# Designing a minibinder for a RelE/ParE family toxin

The target is a type II toxin-antitoxin system RelE/ParE family toxin from Streptacidiphilus.

Target sequence: MSRRLRRRPAQIRFTESARKQVDALTDAEEVRRLDRALNELAIDPEMGVPTRFPLIRDYRNDAEGVRVIYSVSVLRSAILVAYVEA

Starting binder: MKITIFTVIIKGKNYLIVIAEDDETGKYFVFIFEISDDGDDDVDEALHAFVANSFEEAVEKAISLLQ

In silico complex, binder last:
């Protein structure tokens, strides 16, 4: 793989409420599990299961107890996180 | 998730309000998009998004944010 063919990760933005949820996480393990999920979503924004409105997706990793509800821009260049569980 | 979608016109602009009711949490995930006459390939992000605890709250806050 050459650096010219690498797809750029999506930009991740948070709503006010989602940012508060992230800031409320004090357990280092919870923070690390969420960070892994967000990094995966940045690389592959379509990883979450689409809702009936396809730009809104529901990412789940039950083994790690992580859930992220987010929207994806049409070009998959950005995601807006509206809700997290970790 | 149960999805409700409707359009509103405020100050001459068209908005799409998408309300996703999550049966697991009882929360409503709200996403608001501006509908444009011209498509823009790179910028079709939600204008606003938030979480509400009832459908009525979701609608009221969505309208409030657009005024």

All structures and effects on binding here are computed predictions, not measurements.

## The binder's loops and their neighboring strands

What does S36A do? The binder's Ser36 sits in a loop without lasting target contact. Computed binding is essentially unchanged. Alanine finds no partner either, and the starting binder remains the working design.

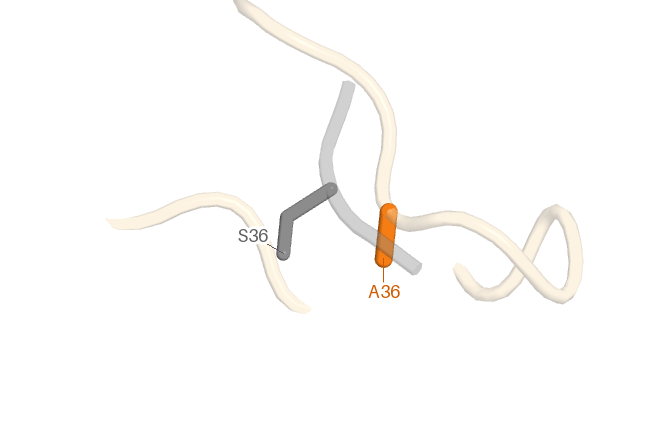
S36A, with the old side chain gray and the new one orange; target residues, blue in other close-ups, are too distant to appear. Here and below, any dashes link polar atoms that lie close in one sampled model; the text counts only contacts that most of the models share.

How does T25Y+F33Y+D44S fare? The binder's Thr25 grazes target Arg67, Tyr83 and Glu85, while its Phe33 rests on target Phe53 and its Asp44 on target Val74. Predicted affinity decreases, and the design is dropped. Tyr33 adds contact with target Leu55 and a hydrogen bond to Ser71, but Tyr25 gains nothing, Ser44 only skims the surface, and binder Glu24 loses its salt bridge to target Arg67. The losses may outweigh the gains.

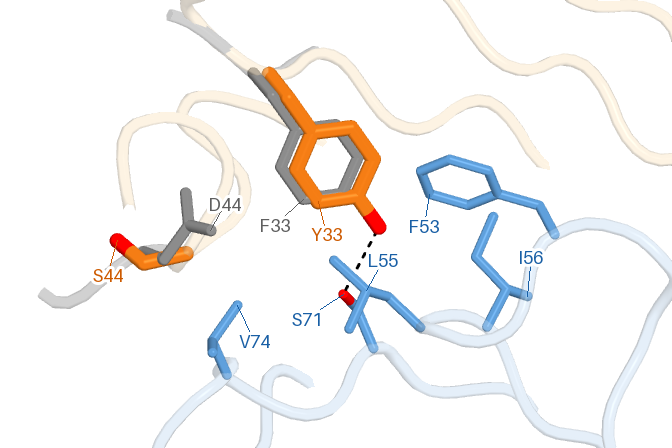
F33Y and D44S with target Phe53, Leu55, Ser71 and Val74.

Does D42N matter? The binder's Asp42 is another loop residue with no regular partner. Predicted affinity holds about level, and the working design stands. Asparagine also stays free, suggesting this charge contributes little.

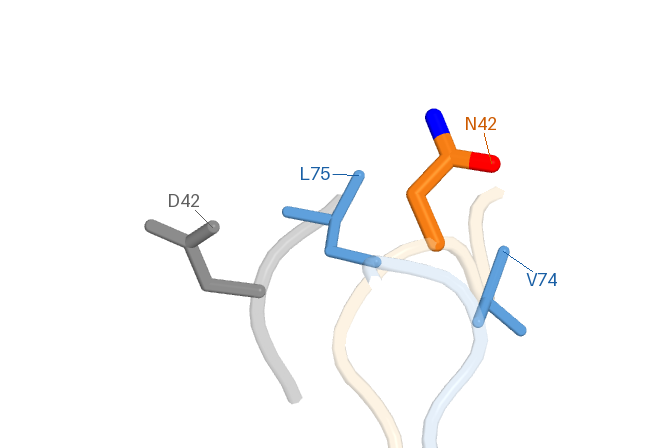
D42N near target Val74 and Leu75, with the old binder laid onto the new pose.

What about D22L+D41S+D44L? Of these binder aspartates, Asp22 pairs with target Arg67, Asp41 has no stable contact, and Asp44 leans on target Val74. The calculation strongly disfavors the design. It yields no reliable pose, so new contacts cannot be read. Leucine cannot form the salt bridge, which is one possible cause.

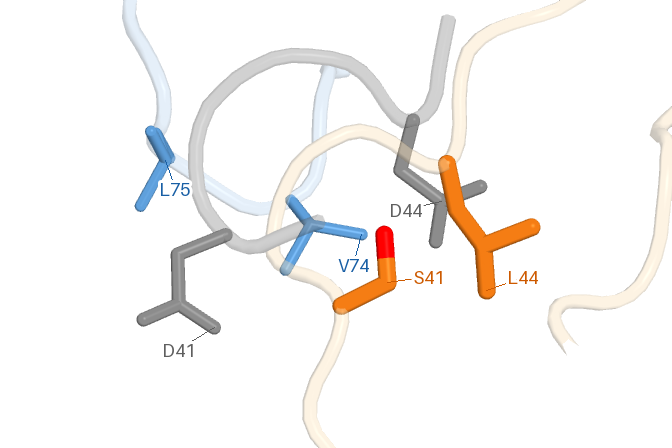
D44L and D41S beside target Val74 and Leu75.

What follows from D22I+F31R+E45K? Binder Asp22 and Glu45 form salt bridges with target Arg67 and Arg13, respectively. Phe31, on the binder's third strand, nestles among target Ile56, Tyr70, Ser71 and Ala82. Computed binding goes down sharply, and the binder's placement becomes uncertain. Arginine probably suits that largely nonpolar patch poorly, and Lys45 would face a like charge.

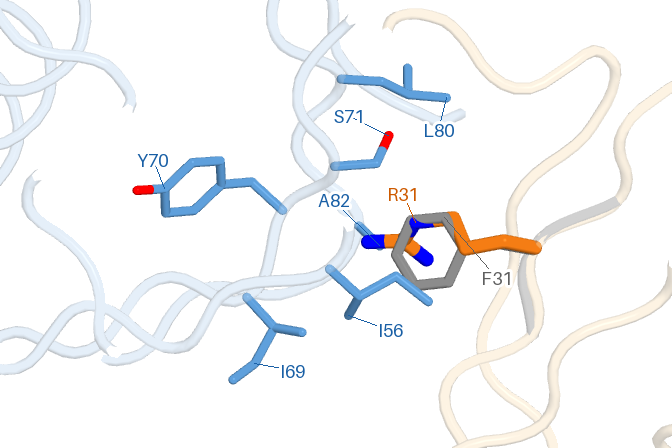
F31R laid onto the earlier pose, among target Ile56, Tyr70, Ser71 and Ala82.

How does I3V+K27L+D41W compare? Binder Ile3 touches target Thr51 and Arg52, binder Lys27 lies against target Tyr83, and the loop's Asp41 is unengaged. Predicted affinity increases, making this the working design. Val3 keeps the Arg52 contact, Leu27 stays on Tyr83, and Trp41 reaches target Phe53. Binder Asp44 also gains hydrogen bonds to target Val74 and Ser77. Extra aromatic cover for Phe53 may help, though no change is tested alone.

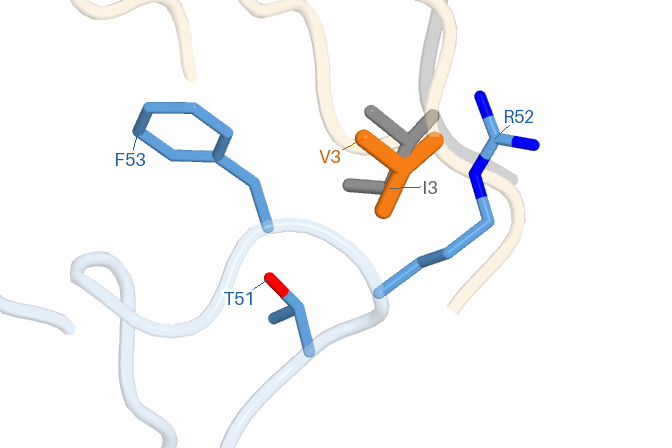
I3V beside target Thr51, Arg52 and Phe53.

## The sheet facing target Phe53 and Ile56

What happens with F31S+D44Y+A49M? Binder Phe31 occupies the patch by target Ile56, binder Asp44 hydrogen-bonds to target Ser73, Val74 and Ser77, and binder Ala49 brushes target Thr15 and Leu80. Predicted affinity decreases greatly, with no dependable pose. Serine would leave the ring's space empty, while tyrosine may disrupt the hydrogen bonds.

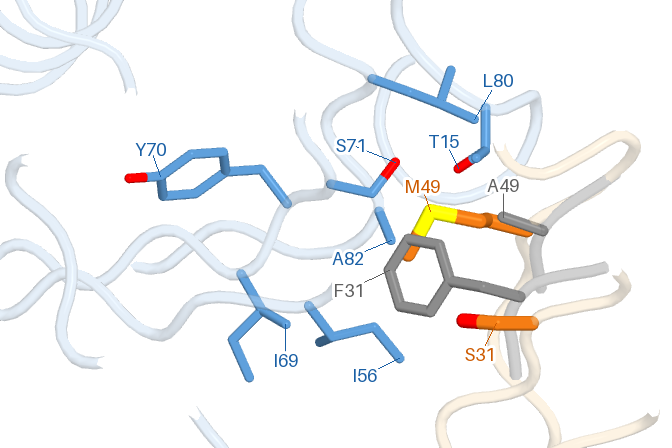
F31S and A49M with target Thr15, Ile56, Leu80 and Ala82.

And I5S+D22V+A49V? Ile5, on the binder's first strand, touches target Phe53. Binder Asp22 pairs with target Arg67, and binder Ala49 sits at the edge of target Leu80. Computed binding goes down steeply. Val22 meets target Ile69 and Val49 meets Leu80, but the pose shifts, and neither Ser5 nor binder Leu16 holds Phe53. The new nonpolar contacts apparently cannot replace that cover and the salt bridge.

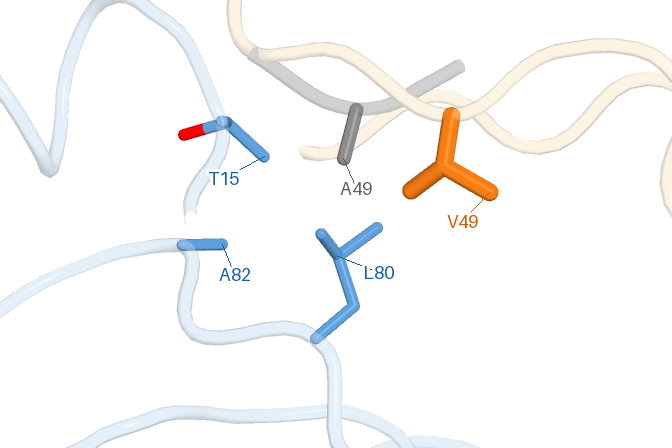
A49V near target Thr15, Leu80 and Ala82.

Where does V18E+F29P+F33D lead? Binder Val18 and Phe33 both contact target Phe53, with Val18 also reaching Ile56, and binder Phe29 lies on target Ile69 and Tyr83. The design is heavily disfavored by the calculation, which cannot settle on a placement. Burying acids against nonpolar groups is probably costly, and Pro29 removes another aromatic ring.

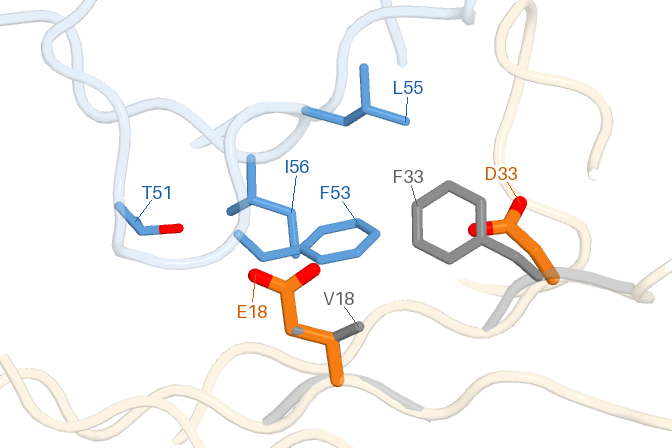
V18E and F33D laid onto the earlier pose, with target Phe53, Leu55 and Ile56.

What does V18P do alone? Val18 points from the binder's second strand toward target Phe53 and Ile56. Computed binding goes up, and the change joins the working design. Proline keeps both contacts, and binder Val3 now reaches target Thr51. Proline often disturbs strands, but here its compact nonpolar ring may adjust the fit. The contacts do not fully explain the gain.

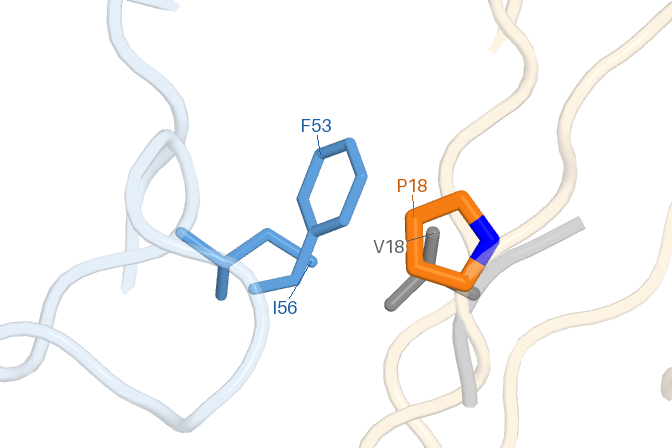
V18P against target Phe53 and Ile56.

## Along the target from Ser71 to Ala82

What is the effect of D44T? Binder Asp44 now hydrogen-bonds to target Ser73 and Ser77 and to the backbone of Val74 and Leu75. Predicted affinity decreases, so aspartate stays. Threonine only grazes Ser73 and Val74, and binder Glu45 sits less snugly against target Arg13. Losing the hydrogen bonds with nothing in return is the likely cost.

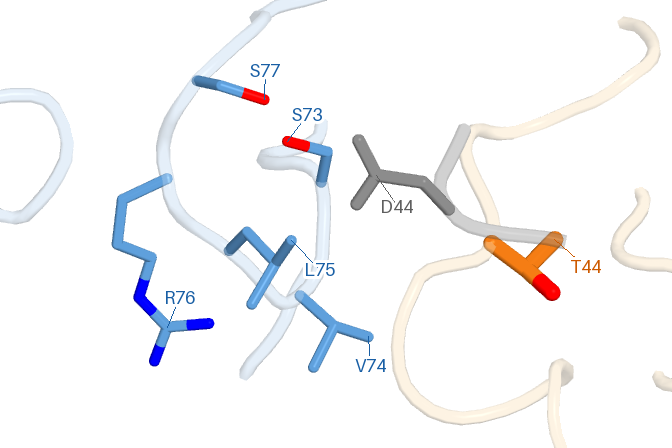
D44T beside the target segment from Ser73 to Ser77.

How is an added hydroxyl, F31Y, received? Binder Phe31 contacts target Ile56, Tyr70, Ser71 and Ala82. The calculation disfavors the change. Tyrosine trades Tyr70 for target Leu80 and hydrogen-bonds to the backbone of Ser71 and Leu80. Those bonds may not repay the cost of taking a hydroxyl out of water.

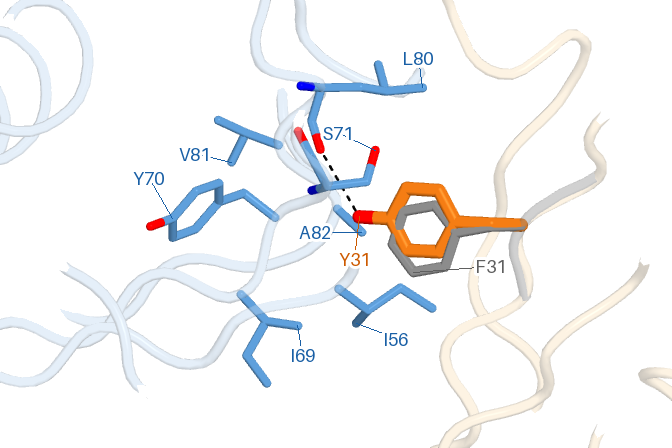
F31Y among target Ile56, Tyr70, Ser71, Leu80 and Ala82.

What comes of E24Y+F31T+F33I? Binder Glu24 pairs with target Arg60 and Arg67, binder Phe31 fills its usual patch, and binder Phe33 covers target Phe53 and Leu55. Computed binding goes far down, leaving no trustworthy pose. Removing the charge and both rings plausibly costs salt bridges and close packing together.

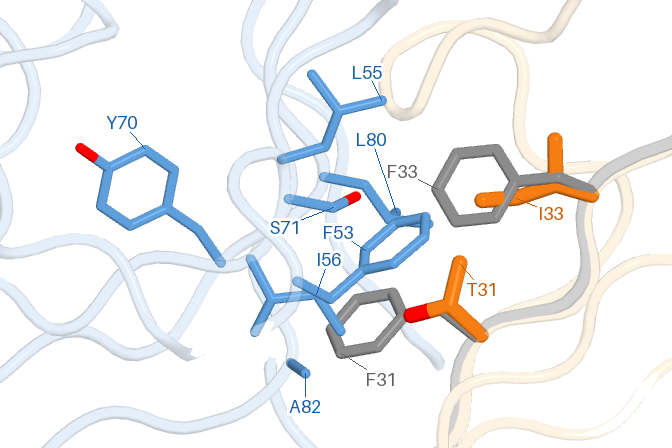
F31T and F33I laid onto the earlier pose, with target Phe53, Leu55, Ile56 and Ser71.

How does D44T+H48A+A49G turn out? Binder Asp44 holds its hydrogen bonds around target Val74. On the binder's fourth strand, His48 has no lasting contact and Ala49 rests on target Leu80. The calculation favors this combination, which becomes the working design. Thr44 leaves the target, and Ala48 and Gly49 only brush it. However, binder Phe31 gains target Leu80, binder Met1 gains target Thr51, and the backbone of binder Ala46 hydrogen-bonds to target Arg13. Since D44T alone is disfavored, the smaller residues at 48 and 49 probably compensate, perhaps by letting their neighbors settle closer.

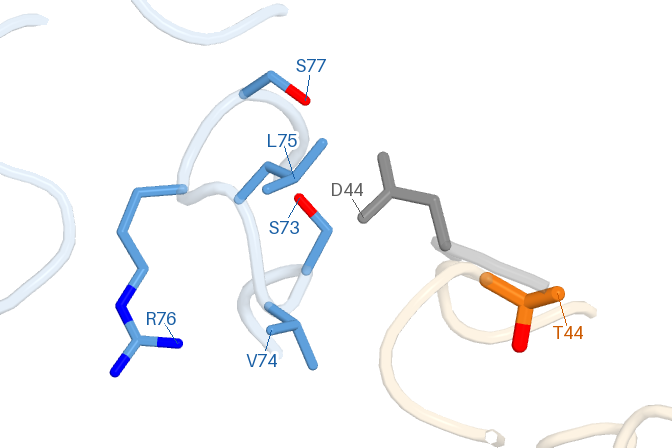
D44T with target Ser73, Val74, Leu75 and Ser77.

## The aromatic center

What does L27K+F33Y+W41D bring? Binder Leu27 touches target Tyr83, while binder Phe33 and Trp41 both cover target Phe53 and Leu55. Computed binding is about the same, so the working design stands. Lys27 keeps its contact, Tyr33 keeps its partners and hydrogen-bonds to target Ser71, and Asp41 disengages. Either gains and losses cancel, or the tryptophan matters less than its contacts suggest.

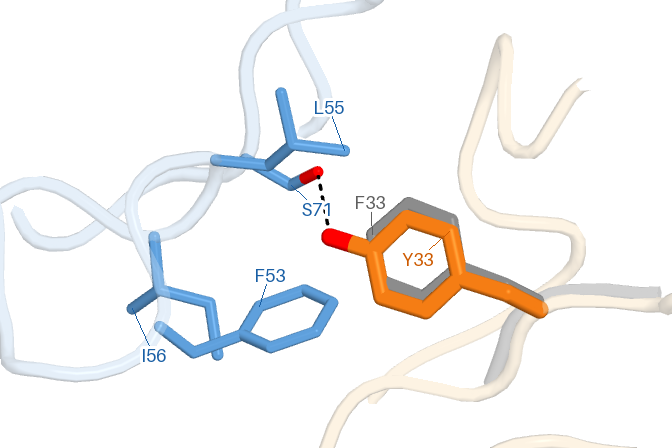
F33Y with target Phe53, Leu55, Ile56 and Ser71.

How about P18A+E24R+F31A? Binder Pro18 meets target Phe53 and Ile56, binder Glu24 pairs with target Arg60, and binder Phe31 spans the patch that now includes target Leu80. Predicted affinity decreases sharply, and no clear pose emerges. The alanines probably leave gaps, while Arg24 would face another positive charge.

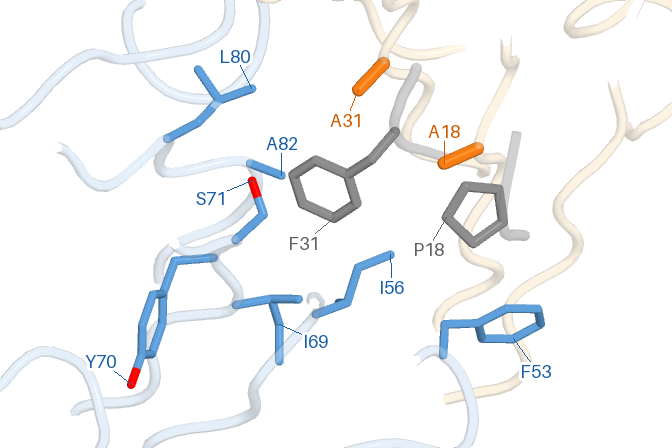
F31A and P18A with target Phe53, Ile56, Leu80 and Ala82.

What results from L16H+F31E+E45F? Binder Leu16 touches target Phe53, binder Phe31 sits in the same patch, and binder Glu45 pairs with target Arg13 while touching Ser73 and Ala78. The calculation strongly disfavors the design and cannot place it reliably. Polar groups on nonpolar surfaces and a lost salt bridge could all contribute.

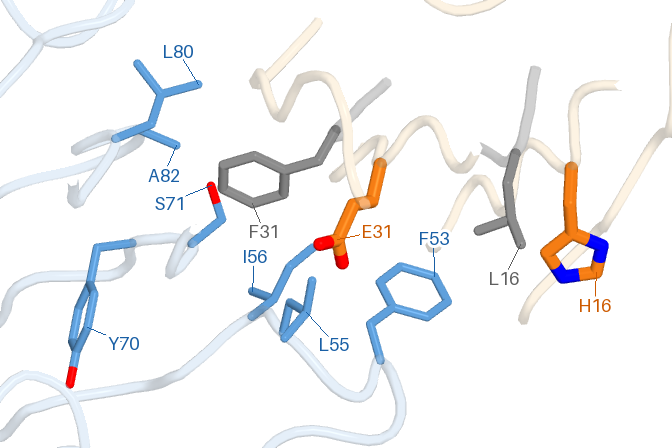
F31E and L16H with target Phe53, Leu55, Ile56 and Leu80.

## The whole interface

The best design carries I3V+V18P+K27L+D41W+D44T+H48A+A49G. Its interface is confidently modelled, and the calculation favors it far above the starting binder.

Final sequence: MKVTIFTVIIKGKNYLIPIAEDDETGLYFVFIFEISDDGDWDVTEALAGFVANSFEEAVEKAISLLQ

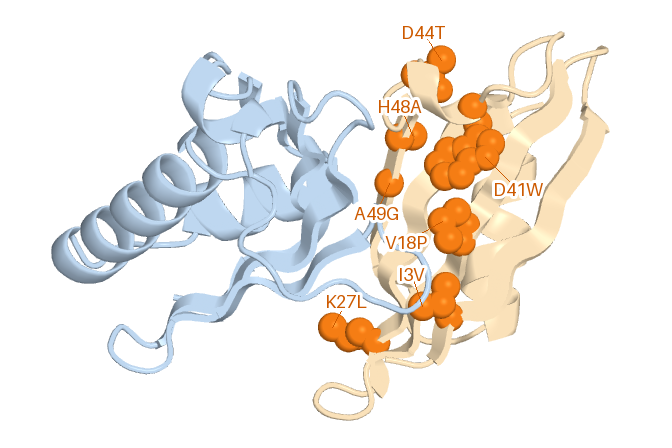
The final complex, with the target pale blue, the binder pale orange, and side chains that differ from the start as orange spheres.

The predictions favor a nonpolar binder face with phenylalanine at position 31, set against target Ile56, Tyr70, Ser71, Leu80 and Ala82. Even tyrosine is disfavored there, and every other replacement tried, always alongside other changes, comes with a large drop in computed binding. Target Phe53 is best covered by nonpolar side chains at binder positions 5, 16 and 18, with proline preferred to valine at 18, and by an aromatic ring at 33. Binder Trp41 adds cover but appears dispensable, while binder Leu27 and Phe29 extend the face to target Tyr83.

Around this center, the favored designs keep binder Asp22, Glu24 and Glu45 opposite target Arg67, Arg60 and Arg13, respectively. They also accept the loss of binder Asp44's hydrogen bonds when positions 48 and 49 become smaller. The predictions, mostly from combined changes, argue against putting charge in the center, stripping its aromatic rings, or removing or reversing the charges that face those arginines.